# Editing a minibinder against a HicB family antitoxin

The surface this binder covers takes in a helix, several strands and the loops around them, with hydrophobic and charged side chains lying side by side. It belongs to a HicB family antitoxin, part of a toxin-antitoxin system from Campylobacterales.

Target sequence: MQDLEYYLNLPYKIEITKISDSEGGGYCATMPDFKGVALFYGDGETKKKALDKLDLAFRLMLETLIKDKSYIPLPASSDTKVRINITLPKSLIESIDKITKNRSQFLAESANLRLSSL

The minibinder has 93 residues and meets this surface mainly through its helices 1 and 4.

Starting sequence: PSRMQEREIFVPLKTVADFNPELGEEMIMLIAMVDELLSIDVDNTAEIVSYIRQALVLIGAQIEALKDSEDGDIKRQRRRLKFYYNDIENILQ

Predicted starting complex, target first:
Amino acid sequence: MQDLEYYLNLPYKIEITKISDSEGGGYCATMPDFKGVALFYGDGETKKKALDKLDLAFRLMLETLIKDKSYIPLPASSDTKVRINITLPKSLIESIDKITKNRSQFLAESANLRLSSL
Amino acid sequence: PSRMQEREIFVPLKTVADFNPELGEEMIMLIAMVDELLSIDVDNTAEIVSYIRQALVLIGAQIEALKDSEDGDIKRQRRRLKFYYNDIENILQ
């Protein structure tokens, strides 16, 4: 388990979406690398305010996960990909192929979800 | 819920408490109780769930208290609280 500063300097993906006027307007910022692992985001009237709030939420989340020695994912962009051969049930593979063109990415995301629930 | 689901819930509860101080010291106390129970190696799920549900009551009351505001910041705060409430409730199901 690395310290807080290690994770703060990793190139995690950030997504910004617009919030409807009926919900207050402005922007919502999320970190998709943490989908299924931790629930946090930032929002605000401007993109900068949303990002500042996201940064605060991210720091709090990291402090909690590090304290508990819980799983913390690496950014997909910086993690080394390893080629492996696996055998899976044919019907499972067919179901996966119906909903994604990137079988490896779907499997990796599913494994991260499972790991976060251990 | 499993112990890992309880830990998954704890992160958003703490985030809500830190970003919504108007929930008061009762919310802080509830977070501390869940944190302590998670650190003990016994089957204490019923107690953890009870404290989480008490925290949800506080969050729900704040969601209701904010329902009539025309202020964009308050509307976003309410949206944020509803998001956490619903996600935590779904995990408890």

All structures and outcomes here are computed predictions, and none is confirmed by experiment. Each variant applies one or more edits to the best binder so far, called the incumbent, and is judged against it.

## The target's Leu39 loop

What would you expect from p.Pro12Gly, given that the proline in binder helix 1 rests against target Leu39?

Expect much stronger predicted binding; this variant becomes the incumbent. Gly12 only grazes that leucine, but binder Glu8 now meets target Gly36, binder Val11 reaches target Ala38, and binder Lys14 hydrogen-bonds to target Thr64. Proline has a rigid ring and no backbone NH, so removing it plausibly lets the helix settle against the loop.

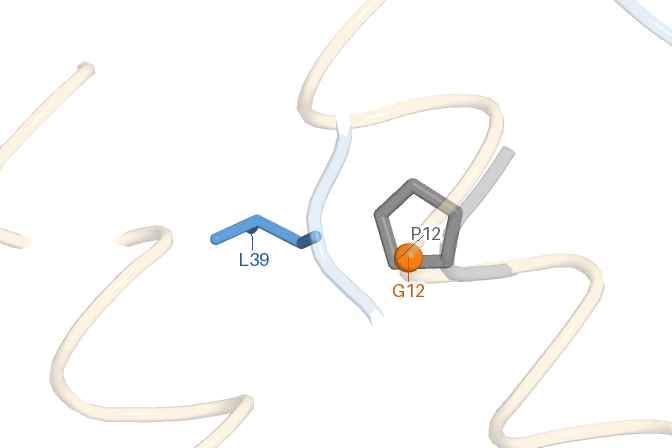
The edit p.Pro12Gly beside target Leu39, with the old side chain gray, the new one orange and the target's residues blue. The close-ups each come from a single predicted structure, whose polar contacts are dashed; the text goes by what most predictions agree on, which may be fewer bonds.

## Helix 4 and the target's strands

Binder Arg79 lies against target Ile19 and forms a salt bridge with target Glu23. What verdict would you give p.Arg79Trp?

Neutral: predicted binding is flat, and the incumbent stays. Tryptophan touches both partners and adds target Cys28, but gives up the salt bridge, while contacts shift at binder Arg76 and Tyr84. The gains and losses may simply cancel.

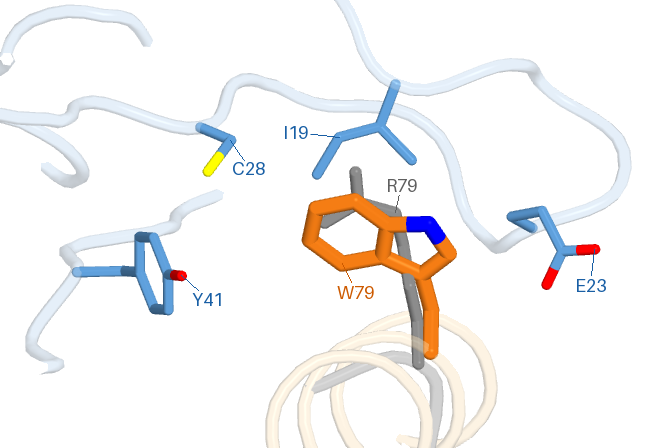
The edit p.Arg79Trp with target Ile19, Glu23, Cys28 and Tyr41.

Binder Arg80 leans on target Tyr41, hydrogen-bonds to it through the binder backbone, and pairs with target Asp43. Does p.Arg80Thr improve binding?

Yes, by a large predicted margin, and the edit is carried forward. Thr80 hydrogen-bonds to target Asp43. Target Tyr41 gains hydrogen bonds from binder Asp87 and, at its backbone, from binder Tyr84. The shorter side chain probably satisfies the aspartate while leaving its neighbours room to engage.

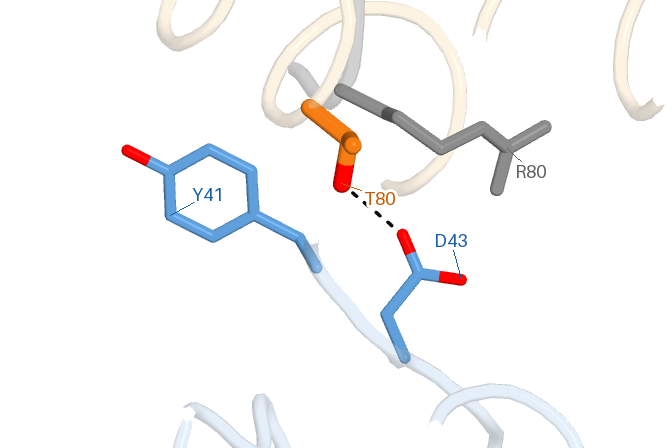
The edit p.Arg80Thr with target Tyr41 and Asp43.

With Thr80 in place, binder Arg79 still meets target Ile19 and Glu23. Good or bad for binding: p.Arg79Trp in this setting?

Bad: predicted binding falls sharply, and the edit is dropped. The ring again trades the salt bridge for contact with target Cys28. This time binder Thr80 loses its hydrogen bond to target Asp43, which pairs with binder Arg76 instead. The bulky ring may disturb the fit that threonine allows.

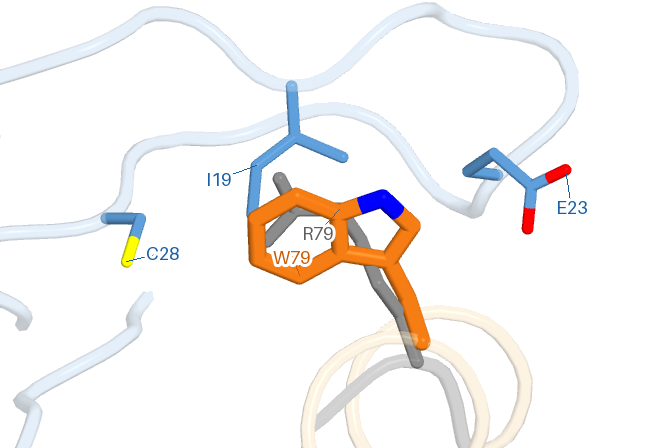
The edit p.Arg79Trp with target Ile19, Glu23 and Cys28.

Binder Arg3 shares a backbone hydrogen bond with target Leu118. Binder Arg76 lies across target Ile19 and Asp43 to Glu45, and hydrogen-bonds to the target backbone from Glu23 to Gly25. Weaker or stronger: the binder with p.Arg3Leu + p.Arg76Tyr?

Weaker, in the prediction, so neither is kept. Leu3 has no lasting target contact. Tyr76 touches target Gly26 and Asp43 to Glu45 but lacks the loop hydrogen bonds, which binder Arg79 partly takes over. Arginine likely suits that exposed backbone better, though either edit could cause the loss.

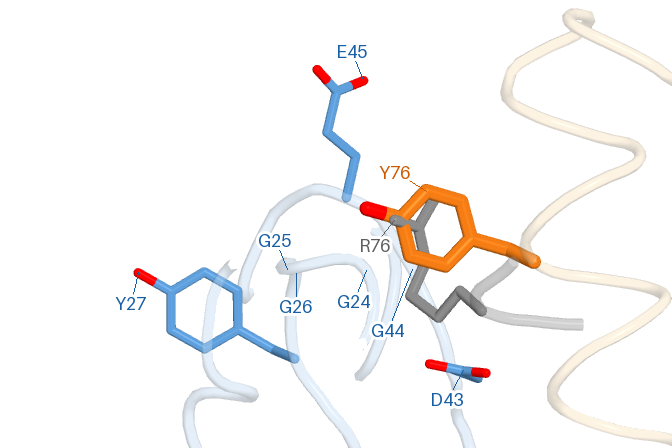
The edit p.Arg76Tyr with target Gly24 to Tyr27 and Asp43 to Glu45.

Binder Lys75 sits against target Glu23 and Gly24. What would you expect from p.Lys75Arg?

Expect roughly unchanged binding, with the incumbent retained. Arginine touches the same residues, suggesting that either long, positive side chain serves beside this acidic loop.

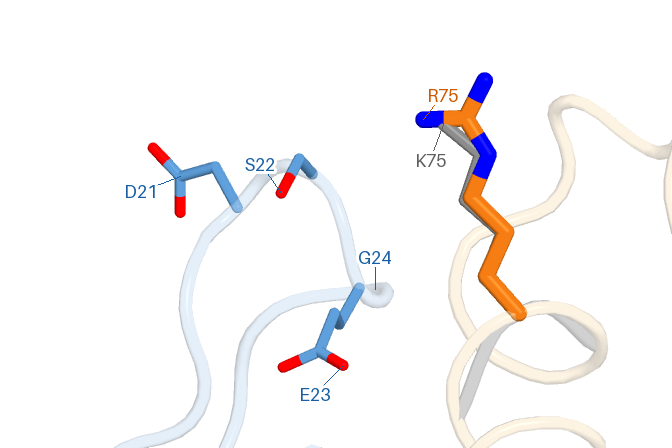
The edit p.Lys75Arg with target Asp21, Ser22, Glu23 and Gly24.

## Helices 1 and 4 around the target's Gly36 to Tyr41

Binder Val11 nestles against target Ala38 and Met61, while binder Asp87 touches target Leu39 and hydrogen-bonds to target Tyr41. What verdict would you give p.Val11Leu + p.Asp87Glu?

Unfavourable: modelled binding drops steeply, and both edits are discarded. Leu11 extends its reach to target Thr64 and Leu65. Glu87 loses the hydrogen bond, and binder Tyr84 no longer rests on target Tyr41, although binder Thr80 now does. Rearrangement around the target's tyrosine may be the cost, but the two edits cannot be separated here.

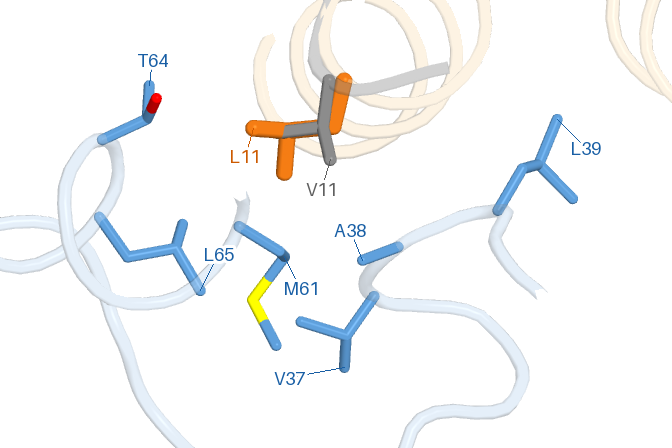
The edit p.Val11Leu with target Ala38, Met61, Thr64 and Leu65.

Binder Arg7 hydrogen-bonds to target Ser70, and binder Ile9 just brushes target Leu39. Does p.Arg7Met + p.Ile9Arg improve binding?

No, it makes predicted binding worse, and the incumbent stands. Met7 exchanges the hydrogen bond for contact with target Leu65 and Asp68, while Arg9 finds no consistent partner. These contacts do not reveal which edit is responsible.

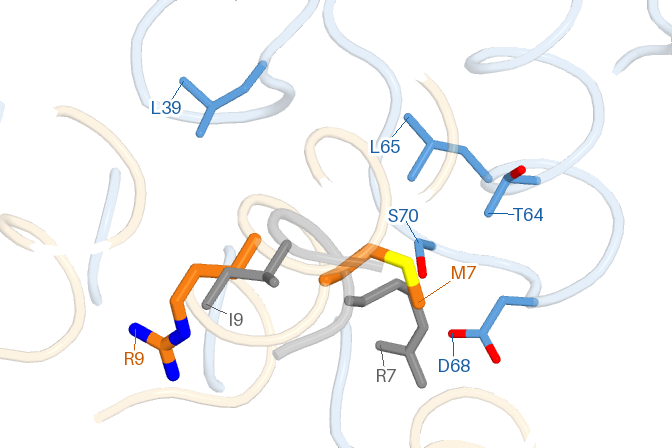
The edits p.Arg7Met + p.Ile9Arg with target Leu39, Leu65, Asp68 and Ser70.

Binder Glu8 runs along the target loop from Gly36 to Leu39. Good or bad for binding: p.Glu8Arg?

Bad, with a large predicted loss, so Glu8 stays. Arginine hydrogen-bonds to the backbone of target Gly36 but leaves target Ala38 and Leu39, and binder Val11 also loses that alanine. The longer, oppositely charged side chain seems to spoil the seating of helix 1.

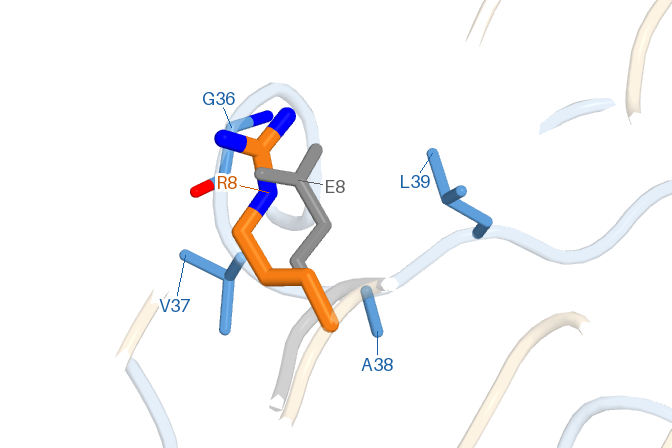
The edit p.Glu8Arg with target Gly36, Val37, Ala38 and Leu39.

Binder Arg79 contacts target Ile19 and Glu23, and binder Phe83 lies on target Tyr41. Weaker or stronger: the binder with p.Arg79Trp + p.Phe83Lys?

Stronger, as modelled, and both edits join the incumbent. Both new side chains keep the old partners and add target Cys28. Binder Thr80 holds its hydrogen bond to target Asp43, binder Arg76 forms a salt bridge there too, and binder Glu8 gains a backbone hydrogen bond with target Leu39.

Tryptophan alone fares far worse on the same incumbent, so Lys83 makes the difference in its company. A flexible lysine perhaps accommodates the large ring better than phenylalanine does. Lysine's value without tryptophan is untested.

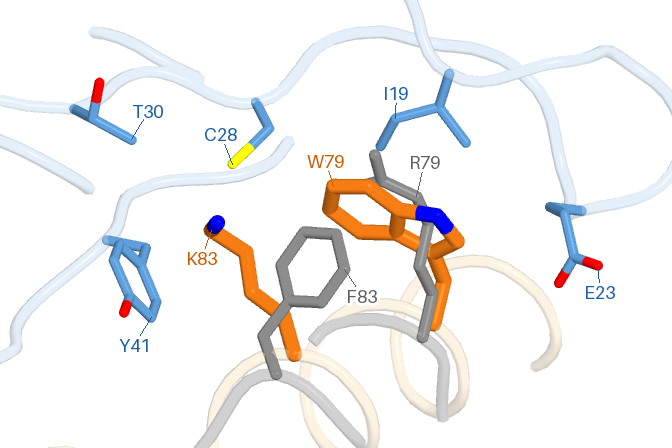
The edits p.Arg79Trp + p.Phe83Lys with target Ile19, Glu23, Cys28, Thr30 and Tyr41.

Binder Glu8 now hydrogen-bonds to the backbone of target Gly36 and Leu39, while binder Lys82 scarcely reaches target Glu23. What would you expect from p.Glu8Lys + p.Lys82Ile?

Expect weaker predicted binding; the pair is set aside. Lys8 still lines the loop but loses those hydrogen bonds, and Ile82 makes no stable contact. This fits the poor showing of arginine at position 8, although the edit at 82 may contribute.

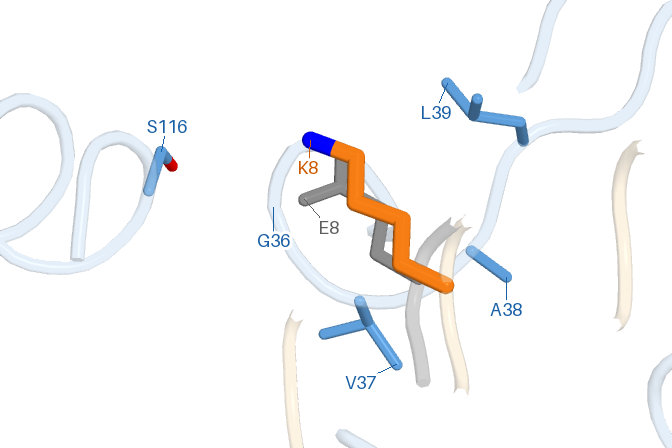
The edit p.Glu8Lys with target Gly36 to Leu39 and Ser116.

## The binder's amino-terminal region

Binder Ser2, in a loop, skims target Ser116 to Leu118. What verdict would you give p.Ser2Glu?

Neutral: computed binding holds level, and Ser2 remains. Glutamate finds no steady partner, and there is probably little to lose at this fringe.

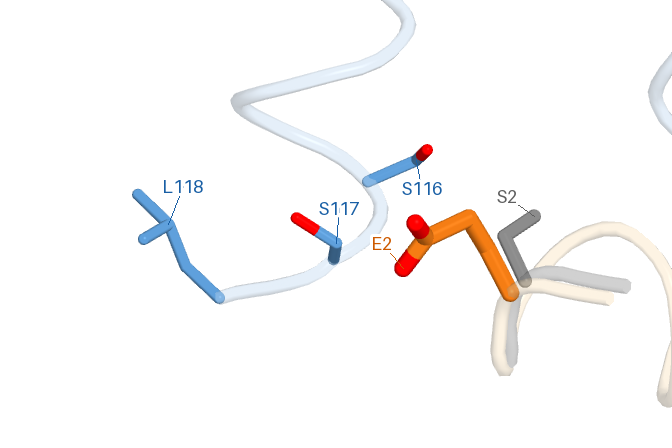
The edit p.Ser2Glu with target Ser116, Ser117 and Leu118.

Binder Met4 rests on target Tyr71. Does p.Met4Ile improve binding?

No, the prediction is roughly neutral, and the incumbent holds. Isoleucine touches target Ser116 instead, apparently exchanging one peripheral contact for another of similar worth.

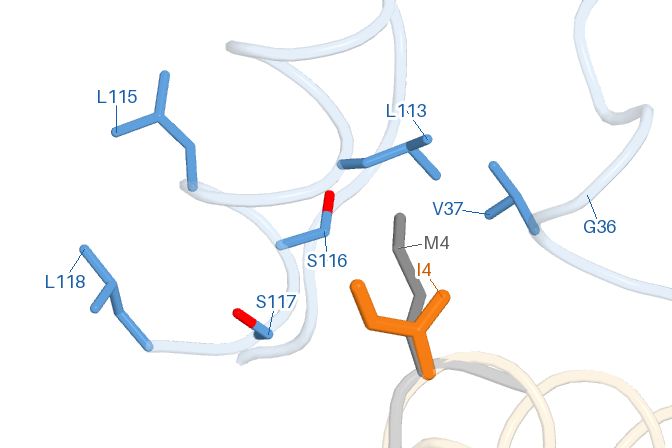
The edit p.Met4Ile with target Gly36, Val37 and Leu115 to Leu118.

Binder Gln5 makes only glancing contact with target Ser116. Good or bad for binding: p.Gln5Asp?

Neither, by prediction, so it is not adopted. The shorter aspartate has no lasting contact, which suggests that glutamine contributes little here.

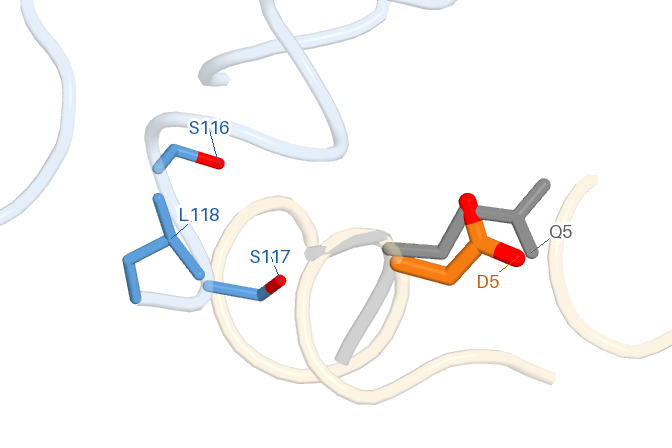
The edit p.Gln5Asp with target Ser116, Ser117 and Leu118.

Binder Arg7 still hydrogen-bonds to target Ser70. Weaker or stronger: the binder with p.Arg7Met alone?

Neither: predicted binding is about the same, and Arg7 stays. Methionine lies against target Leu65 and Asp68, perhaps repaying the lost bond. This casts suspicion on p.Ile9Arg in the earlier pair, though the incumbent has since changed.

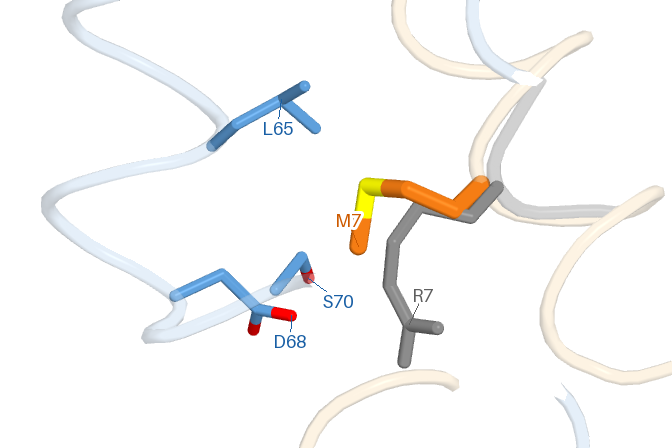
The edit p.Arg7Met with target Leu65, Asp68 and Ser70.

Binder Met4 touches target Tyr71, and binder Lys83 touches target Cys28 and Tyr41. What would you expect from p.Met4Arg + p.Lys83Arg?

Expect little change in binding; neither edit is retained. Each arginine keeps its tyrosine partner, Arg83 loses target Cys28, and binder Arg7 gains a salt bridge with target Asp68. Arginine's hydrocarbon stem plausibly stands in for either old side chain.

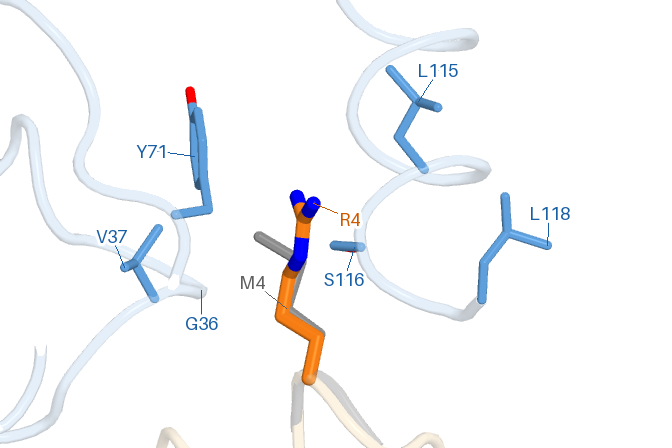
The edit p.Met4Arg with target Gly36, Val37, Tyr71 and Ser116.

Binder Gln5 remains at the edge of target Ser116. What verdict would you give p.Gln5Leu?

Neutral: modelled binding hardly moves, and the incumbent is unchanged. Leucine only grazes target Gly36, so it probably buries too little surface to matter.

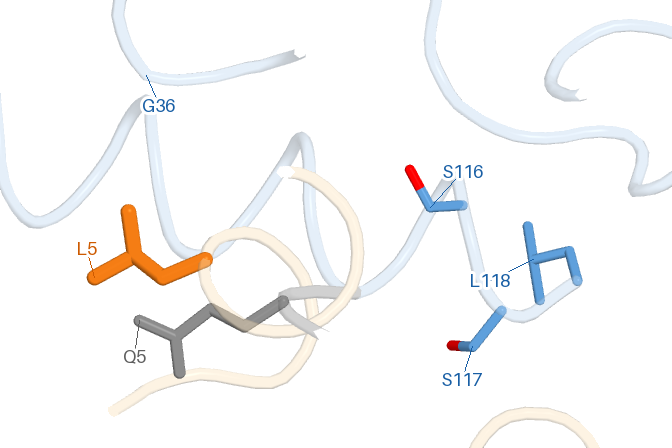
The edit p.Gln5Leu with target Gly36 and Ser116 to Leu118.

## Side chains near the target's Leu39 and Tyr41

Binder Val11 contacts target Ala38 and Met61, and binder Ile88 lightly brushes target Leu39. Does p.Val11Met + p.Ile88Met improve binding?

No, predicted binding is much the same, and the incumbent stays. Met11 adds target Thr64 and Leu65, and Met88 settles on target Leu39. However, binder Glu8 and Gly12 lose their backbone hydrogen bonds to target Leu39, which may cancel the extra hydrophobic contact.

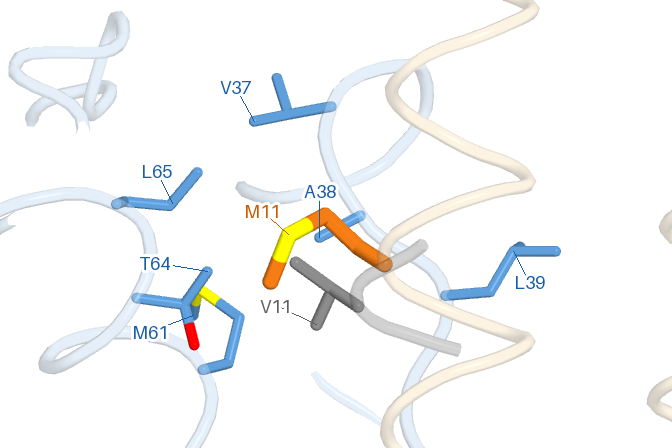
The edit p.Val11Met with target Ala38, Leu39, Met61, Thr64 and Leu65.

Binder Lys83 meets target Cys28 and Tyr41, while binder Asp87 touches target Leu39 and hydrogen-bonds to that tyrosine. Good or bad for binding: p.Lys83Arg + p.Asp87Glu?

Neither, as computed, and the pair is left out. Arg83 loses the cysteine contact and Glu87 the hydrogen bond, and the contacts do not explain why this costs so little. Losing that bond therefore seems insufficient to account for the steep drop with p.Val11Leu + p.Asp87Glu, though the surroundings differ.

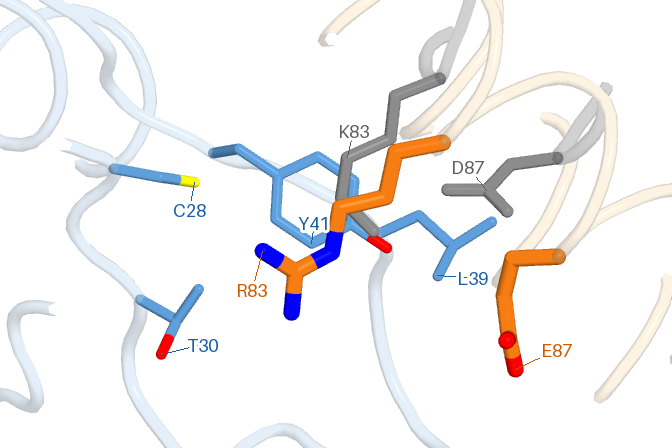
The edits p.Lys83Arg + p.Asp87Glu with target Cys28, Thr30, Leu39 and Tyr41.

## The whole interface

The best design carries p.Pro12Gly + p.Arg79Trp + p.Arg80Thr + p.Phe83Lys. It is predicted to bind far better than the start, and its interface is modelled with confidence.

Best sequence: PSRMQEREIFVGLKTVADFNPELGEEMIMLIAMVDELLSIDVDNTAEIVSYIRQALVLIGAQIEALKDSEDGDIKRQRWTLKKYYNDIENILQ

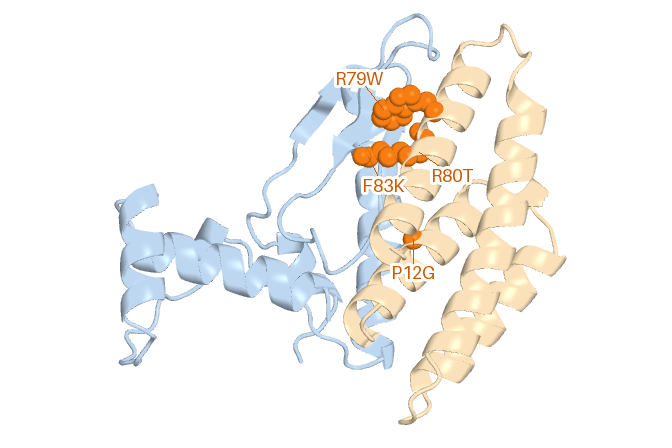
The final complex, with the target pale blue, the binder pale orange and side chains that differ from the start as orange spheres.

On binder helix 1, the predictions favor a close fit to the target's Gly36 to Leu39 loop. Glycine at 12 and glutamate at 8 hydrogen-bond to its backbone, while a compact valine at 11 covers target Ala38 and Met61. Binder Phe10, Lys14, Asp18 and Phe19 line the target's helix, though no variant tests them.

On binder helix 4, the predictions favor arginine at 76 for the target's Glu23 to Gly25 backbone, and a small polar threonine at 80 for target Asp43. Tryptophan at 79 is favored when position 83 holds a flexible, positive side chain, with lysine and arginine appearing comparable. Binder Tyr84 and an acidic residue at 87 complete the cover over target Leu39 and Tyr41.

The predictions argue against binder proline at 12, arginine at 80, a positive residue at 8, and Trp79 alongside both Thr80 and Phe83. Tyrosine at 76, arginine at 9 and leucine at 11 are suspect, but only from paired edits. Binder positions 2, 4, 5, 7 and 75 tolerate the substitutions tried without gain. Overall, added bulk appears to help only where the existing hydrogen bonds and close fit survive.